Pairing a minibinder with an exposed strand edge

An exposed strand edge poses a double chemical problem: its backbone needs hydrogen-bond partners, while the oily side chains around it need cover from water. Here such an edge lies beside a helix in an endonuclease/exonuclease/phosphatase domain-containing protein from Aphanomyces astaci. All structures and outcomes below are computed, and none comes from measurement.

Target sequence: MTISLDESLRGRVIRDNVGLLAHFECVDRPATQFIVASTHLFWDPAQADVKLVQTKFMLDAIDAFVAELPRRRLPVFFAGDFNSLPDSDVVHHVTSRGLASAYSTYDPVSGEPRFTNVNGVVTAESTGPAFVGTLDYIFYDKAHVKVHKLMPLMEYDEAVADGGALPNRTVGSDHLPLMATFVFK

Starting 70-residue minibinder: SLYIIALRSSVEDGKLNAKVYLTTREDDEVKMKHIADLELADGDTVEVDVDGYTVTVSFKDGEIVITITS

This is the structural model for those sequences.
């Protein structure tokens, strides 16, 4: 079964922020069921409290959704653009609820990738982009699944090669796509 | 404001069955309002209006793609 968590929740399509919450069952293993939640949080860095409220609402909605299902032990995947750095209150809150970031061991020094977003138009290549940082995550319930593989992410030099930022010739968004595969425990 | 669209799915006899909900917070409680029931054969795409948002569901080769636009 393939699950797409991309484009449906990007800011380009919504004036208000939107979350998606979906329950799936595996076709060839019908006893195996899981939840996929996706969100694109409010962008404004001056309004971290709004992003935290949105995160809490999404997690509360996931809990309510699971509570109406017959299974008590259901893996949850929660992914998207959180518009929040790895050391933010948003990310700390998600991990405090028992979820882990699939990419949290990607970089041997910093844990999370150095960036998932490279933003800001550069007319002279010597000036660099206005923003470079990690804003996108795939959170998963490590009590039920473990990370099998992570898709390698584009390096900084390639990300900025065409015009000093994303999007570029290879990536059609100012965010890198993330992809992880998981094994059920 | 955050609008949460929820979907419950199952696959029977090669068809996707999905229930679509709008999730709200009322009196500090999360509530889910049932919007639609969908059935998709392999290769089908269906659109549903949820409070001004268009929810598009595609089912093909065991893959489910959900897109939300306004």
């Amino acid at each position: 079964m393939t699950i797409s968590l991309d484009e449906s929740l990007r800011g380009r399509v919504i004036r208000d922020n939107v979350g998606l919450l979906a329950h799936f069952e595996c076709v060839d293993r019908p006893a195996t069921q899981f939840i996929v939640a996706s969100t694109h949080l409010f962008w404004d860095p001056a309004q971290a409290d709004v992003k935290l409220v949105q995160t809490k609402f999404m997690l509360d909605a996931i809990d309510a959704f699971v509570a109406e299902l017959p299974r008590r032990r259901l893996p949850v995947f929660f992914a998207g653009d959180f518009n929040s750095l790895p050391d933010s209150d948003v990310v700390h809150h998600v991990t405090s609820r028992g979820l882990a970031s699939a990419y949290s061991t990607y970089d041997p020094v910093s844990g999370e990738p150095r960036f998932t977003n490279v933003n800001g138009v550069v007319t002279a290549e010597s000036t660099g982009p206005a923003f470079v940082g990690t804003l996108d995550y795939i959170f998963y319930d490590k009590a039920h699944v473990k990370v099998h593989k992570l898709m390698p992410l584009m390096e900084y030099d390639e990300a900025v090669a065409d015009g000093g930022a994303l999007p570029n010739r290879t990536v059609g968004s100012d965010h890198l796509p993330l992809m992880a595969t998981f094994v059920f425990k | 404001s955050l609008y949460i669209i929820a979907l419950r799915s199952s696959v029977e006899d090669g068809k996707l069955n999905a229930k679509v909900y709008l999730t709200t917070r009322e009196d500090d409680e999360v509530k889910m309002k049932h919007i639609a029931d969908l059935e998709l054969a392999d290769g089908d795409t269906v659109e549903v209006d949820v409070d001004g948002y268009t929810v598009t569901v595609s089912f093909k080769d065991g893959e489910i793609v959900i897109t939300i636009t306004s």

The binder's first strand pairs with the target from N17 to H23. Its first three strands meet the target helix bearing F57 and F65, while its fifth and sixth cover target V18, L20 and F24. Each mutant is made from the running best and compared with it, and its swaps carry forward only if it ranks higher.

What does E63N+T67Q do on the binder's sixth strand? It is predicted to be harmless, ranking level with the start. Position 63 goes from grazing target T2 to grazing M1, and the new glutamine only brushes target S4, so little seems to be at stake.

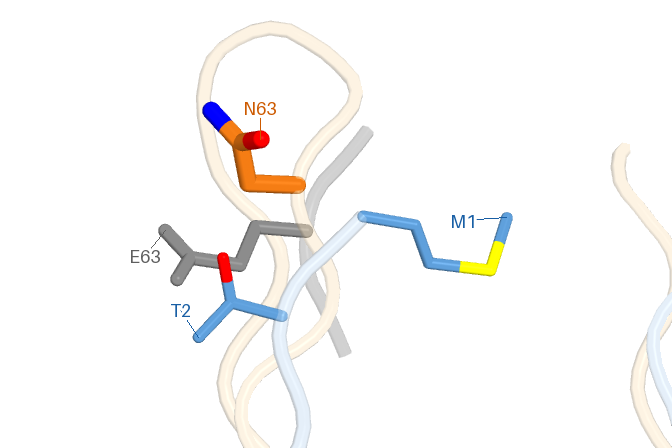
E63N near target M1 and T2, with the old side chain gray, the new one orange and target residues blue. Here and below, any dashes link polar atoms that lie close in one sampled model; the text goes by what most predictions agree on, which may be fewer bonds.

Does S70A, at the binder's tail, matter? The rank stays about the same. Neither serine nor alanine keeps any lasting contact with the target.

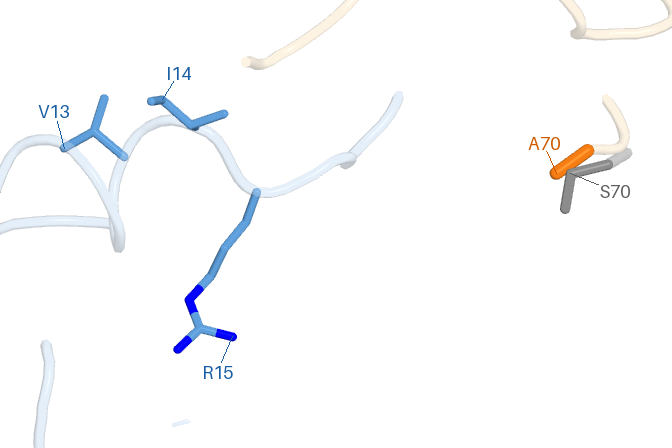
S70A with target V13, I14 and R15.

How does S9L fare on the first strand? It ranks far higher and becomes the running best. Serine hydrogen-bonds to target H23; leucine keeps the backbone pairing there, extends it to E25 and rests against F24. Binder V11 also reaches target M1 and F24, and binder R8 bonds to target H23. Longer pairing and nonpolar cover for an aromatic ring probably explain the gain.

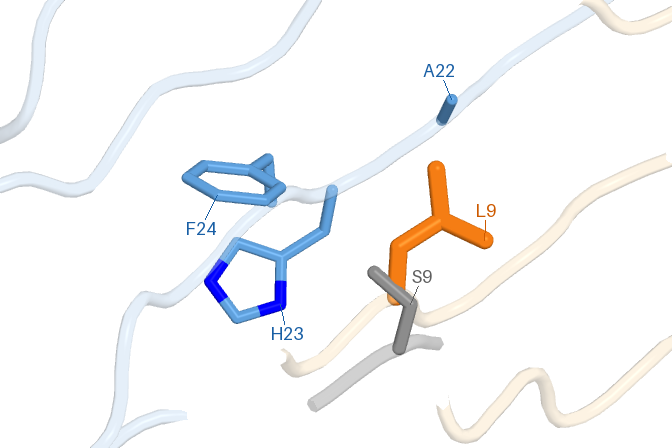
S9L beside target A22, H23 and F24.

What follows from L7Q+Y53R? This mutant ranks lower. Position 7 keeps its backbone bonds to target L21 and H23, while position 53, on the fifth strand, trades contact with target V18 for a salt bridge to D16. An exposed charge pair may repay lost nonpolar contact poorly, though either swap could be responsible.

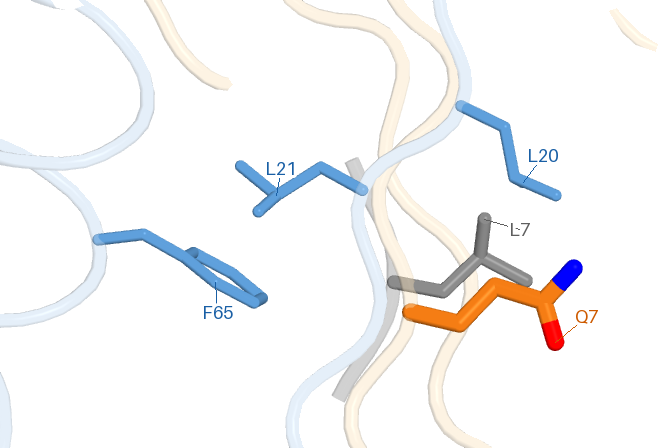
L7Q with target L20, L21 and F65.

Where does Y3F+E63L rank? About level with the running best. Binder position 3 holds target N17 and G19 through its backbone, which needs no tyrosine hydroxyl. Leucine at 63 gives up a hydrogen bond to target S4 at no evident cost.

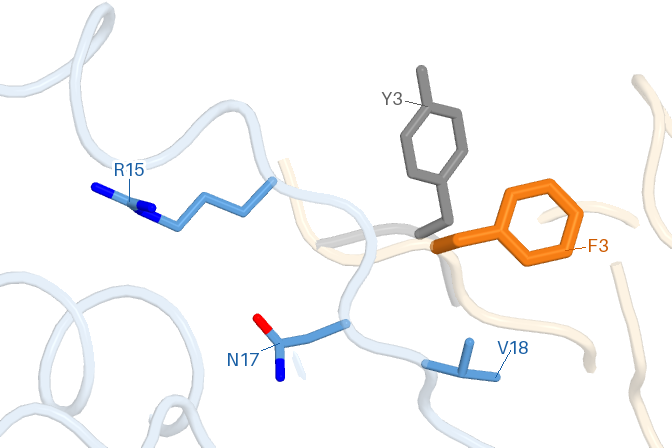
Y3F near target R15, N17 and V18.

And T67H, on the sixth strand? The swap is predicted to be harmless. Threonine only skims target D6 and S8, and histidine finds no regular partner.

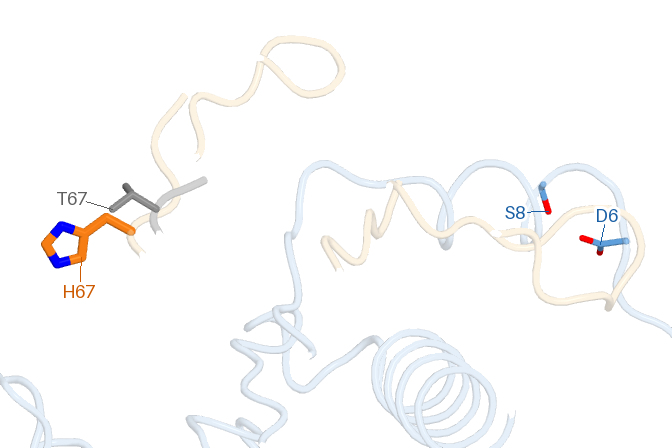
T67H with target D6 and S8.

What happens with I4L+L9A, both on the pairing strand? The combination is predicted to be harmful. Leucine at 4 retains target F57 and M58 and adds G19 and L20. Alanine at 9 keeps its backbone bonds and still meets target F24, but binder V11 loses that ring. Thinner cover of F24 is a plausible cause, although the changed shape at 4 may also count.

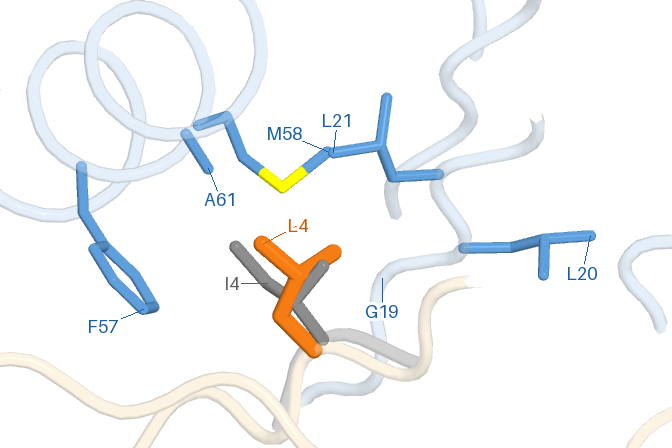
I4L among target G19, L20, L21, F57, M58 and A61.

Does D13Y+E63N shift the ranking? Not appreciably. Tyrosine removes a binder loop charge that lies near the like charge of target D28, but makes no lasting contact itself. Asparagine drops the bond to target S4. These effects may be small, or they may cancel.

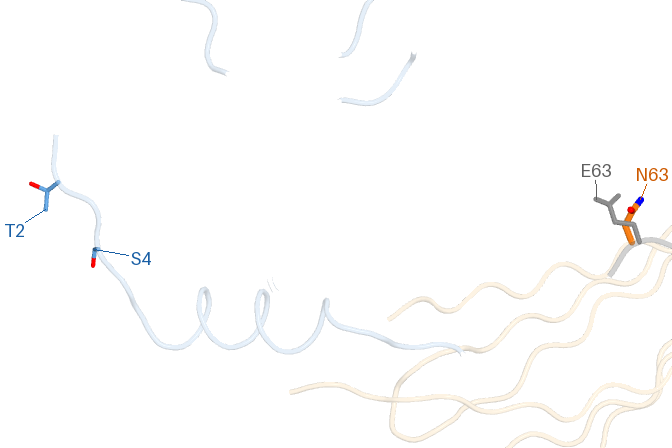
E63N near target T2 and S4.

What comes of A6M, midway along the first strand? It ranks far lower. Alanine sits against target L21 and F65; methionine touches both and A61 too, while binder R8 loses its bond to target H23. The longer side chain probably crowds the space between the target's strand and helix, so more contact need not mean a better fit.

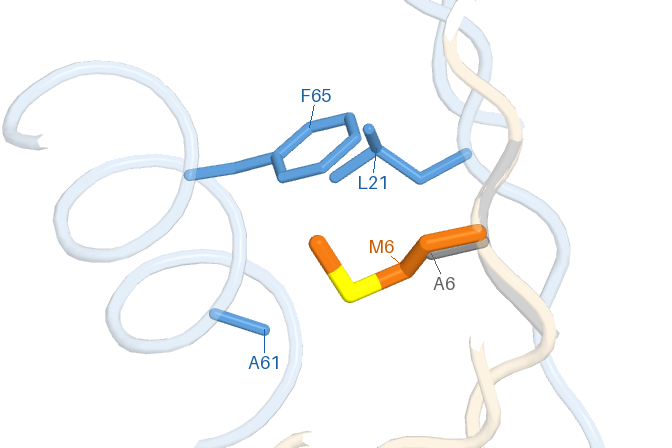
A6M with target L21, A61 and F65.

How does Y3F+Y21T compare? It is predicted to be very harmful. Position 3 pairs as before, but threonine at 21, on the second strand, loses tyrosine's light touch on target F65. Binder residues 62 to 64 also lose contacts with target T2, I3 and S4. Since Y3F is tolerated in an earlier mutant, suspicion falls on Y21T, whose lost ring may have supported neighboring side chains.

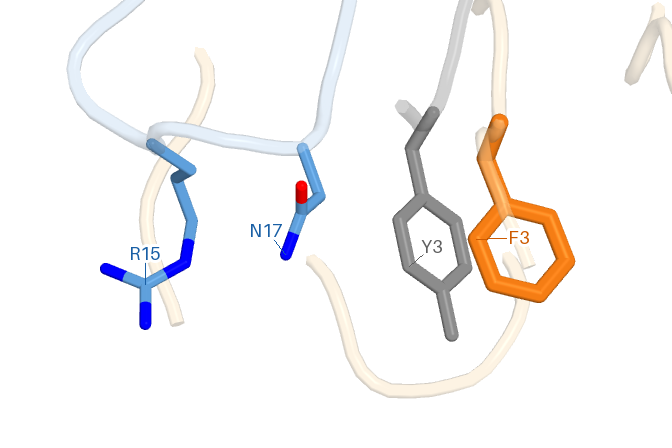
Y3F beside target R15 and N17.

What is the effect of S1M+I64Y? The mutant ranks far lower. Either residue at position 1 merely grazes target N17. On the sixth strand, isoleucine 64 pairs with the backbone of target T2 and S4 and lies against I3 and F24, whereas tyrosine keeps only F24. The bulky ring may dislodge the target's first residues, though the swaps are not tested separately.

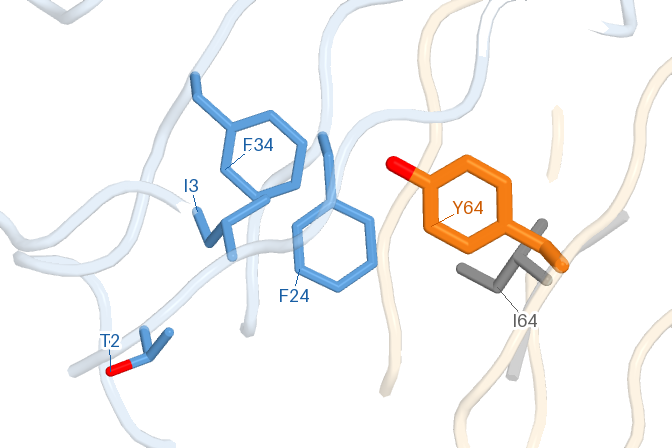
I64Y with target T2, I3, F24 and F34.

What about Y3K+D13N? This pair is predicted to be harmless. Lysine preserves the backbone bonds to target N17 and G19. Asparagine replaces the like-charge approach to target D28 with a backbone hydrogen bond, which looks favorable but leaves the rank much as it is.

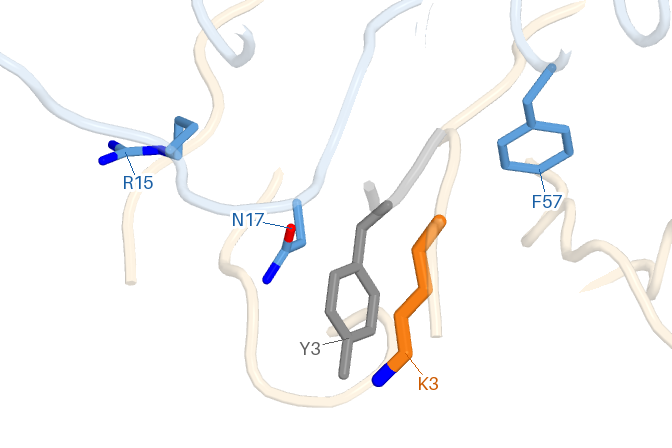
Y3K near target R15, N17 and F57.

How does R25K do on the second strand? It ranks about the same. Lysine keeps the salt bridge to target D60 and the contact with F57, so one long, positive side chain seems to stand in for the other.

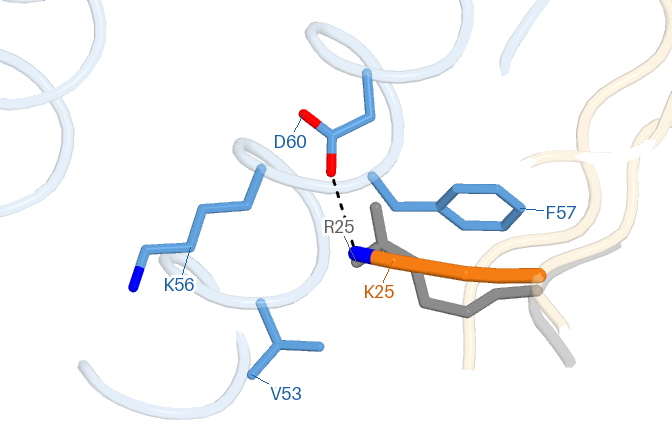
R25K with target V53, K56, F57 and D60.

Where does L2M+S10R land? It ranks higher and is the new running best. In the binder's opening loop, methionine keeps leucine's contacts with target N17, Q54, F57 and M58 but leaves V18. On the first strand, arginine forms a salt bridge with target E25, which serine only brushes. Binder V11 and D13 also gain contacts with target C26 and D28, respectively. The charge pair may secure this end of the strand, but the gain belongs to both swaps together.

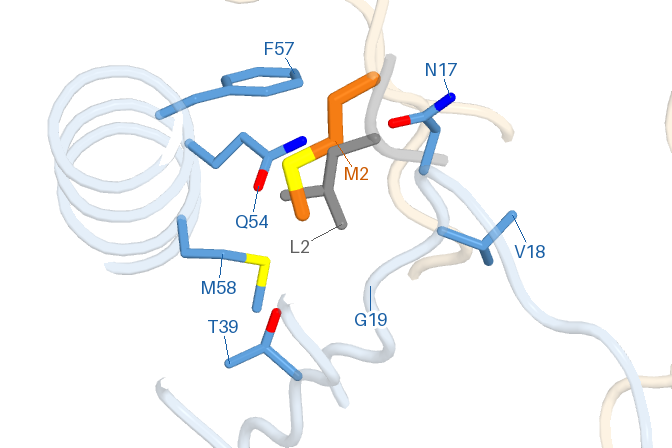
L2M among target N17, V18, Q54, F57 and M58.

What does Y3K+T23M change? It is predicted to be helpful, and both swaps join the running best. Position 3 pairs as before, while position 23, on the second strand, moves its contact from target F57 to A61. A small alanine plausibly leaves room for methionine to lie along the helix. The earlier level result with Y3K points toward T23M, without isolating it.

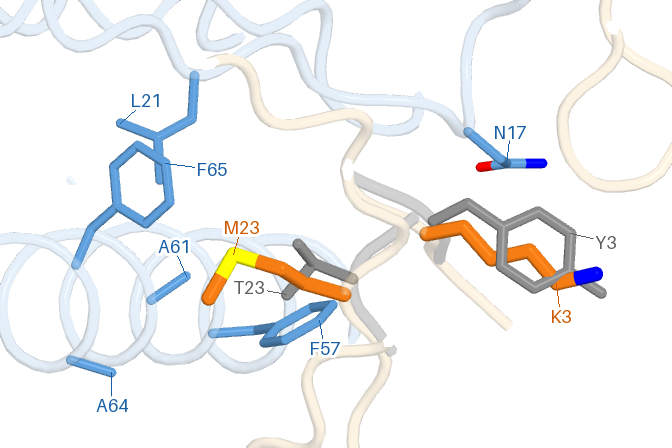
Y3K+T23M with target N17, L21, F57, A61, A64 and F65.

How does Y21R+Y53T turn out? It ranks lower. Binder Y21, now resting on target F65, gives way to a salt bridge with target E68, and threonine at 53 scarcely reaches target V18. Every mutant that replaces either tyrosine ranks lower, suggesting that the rings matter, though neither is ever changed alone.

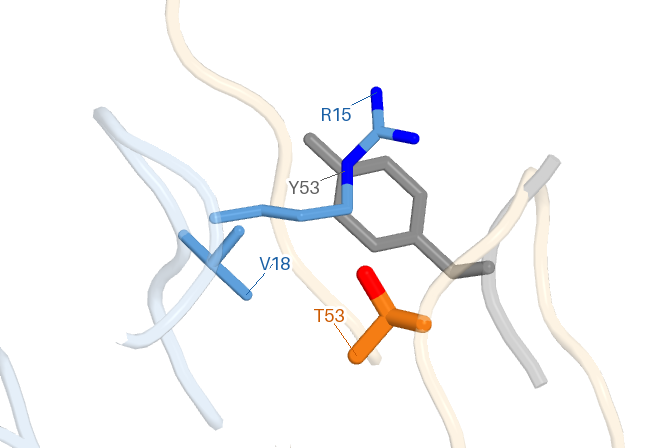
Y53T near target R15 and V18.

Does R25N+I68L make a difference? It is predicted to be harmless, and the running best stands. Asparagine still touches target F57 but loses the salt bridge to D60. On the sixth strand, leucine shifts from target L20 to V18 and gains backbone bonds to D6 and S8, which may offset that loss.

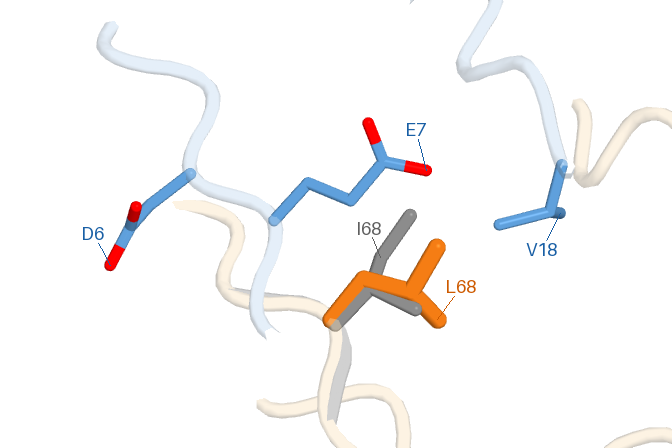
I68L with target D6, E7 and V18, the old binder laid onto the new pose.

The best design overall carries L2M+Y3K+S9L+S10R+T23M. It ranks far higher than the start, and its interface is predicted with confidence.

Its sequence: SMKIIALRLRVEDGKLNAKVYLMTREDDEVKMKHIADLELADGDTVEVDVDGYTVTVSFKDGEIVITITS

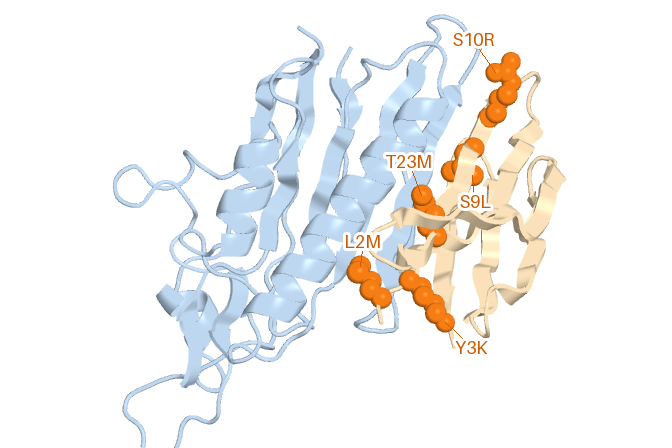
The whole final complex, with the target pale blue, the binder pale orange and side chains that differ from the start as orange spheres.

The predictions favor a binder whose residues 3 to 11 pair with the target backbone from N17 to V27. Along that strand they favor a nonpolar residue at 4 against target F57 and M58, a small one at 6, and leucine at 9 with valine at 11 over target F24. Arginines at 8 and 10 suit target E68 and E25, while binder position 3 accepts either a ring or lysine.

Against the target helix, the favored binder has methionines at 2 and 23, tyrosine at 21 and a positive residue at 25, although that charge may be dispensable. On the other face, binder Y53, I64, I66 and I68 cover target V18, L20 and F24, while the swaps tried at binder 13, 63, 67 and 70 make little difference. The predictions argue against bulk at binder position 6 and, less certainly because those swaps come in pairs, against a ring at 64, a shrunken side chain at 9, or small or charged replacements for the tyrosines at 21 and 53.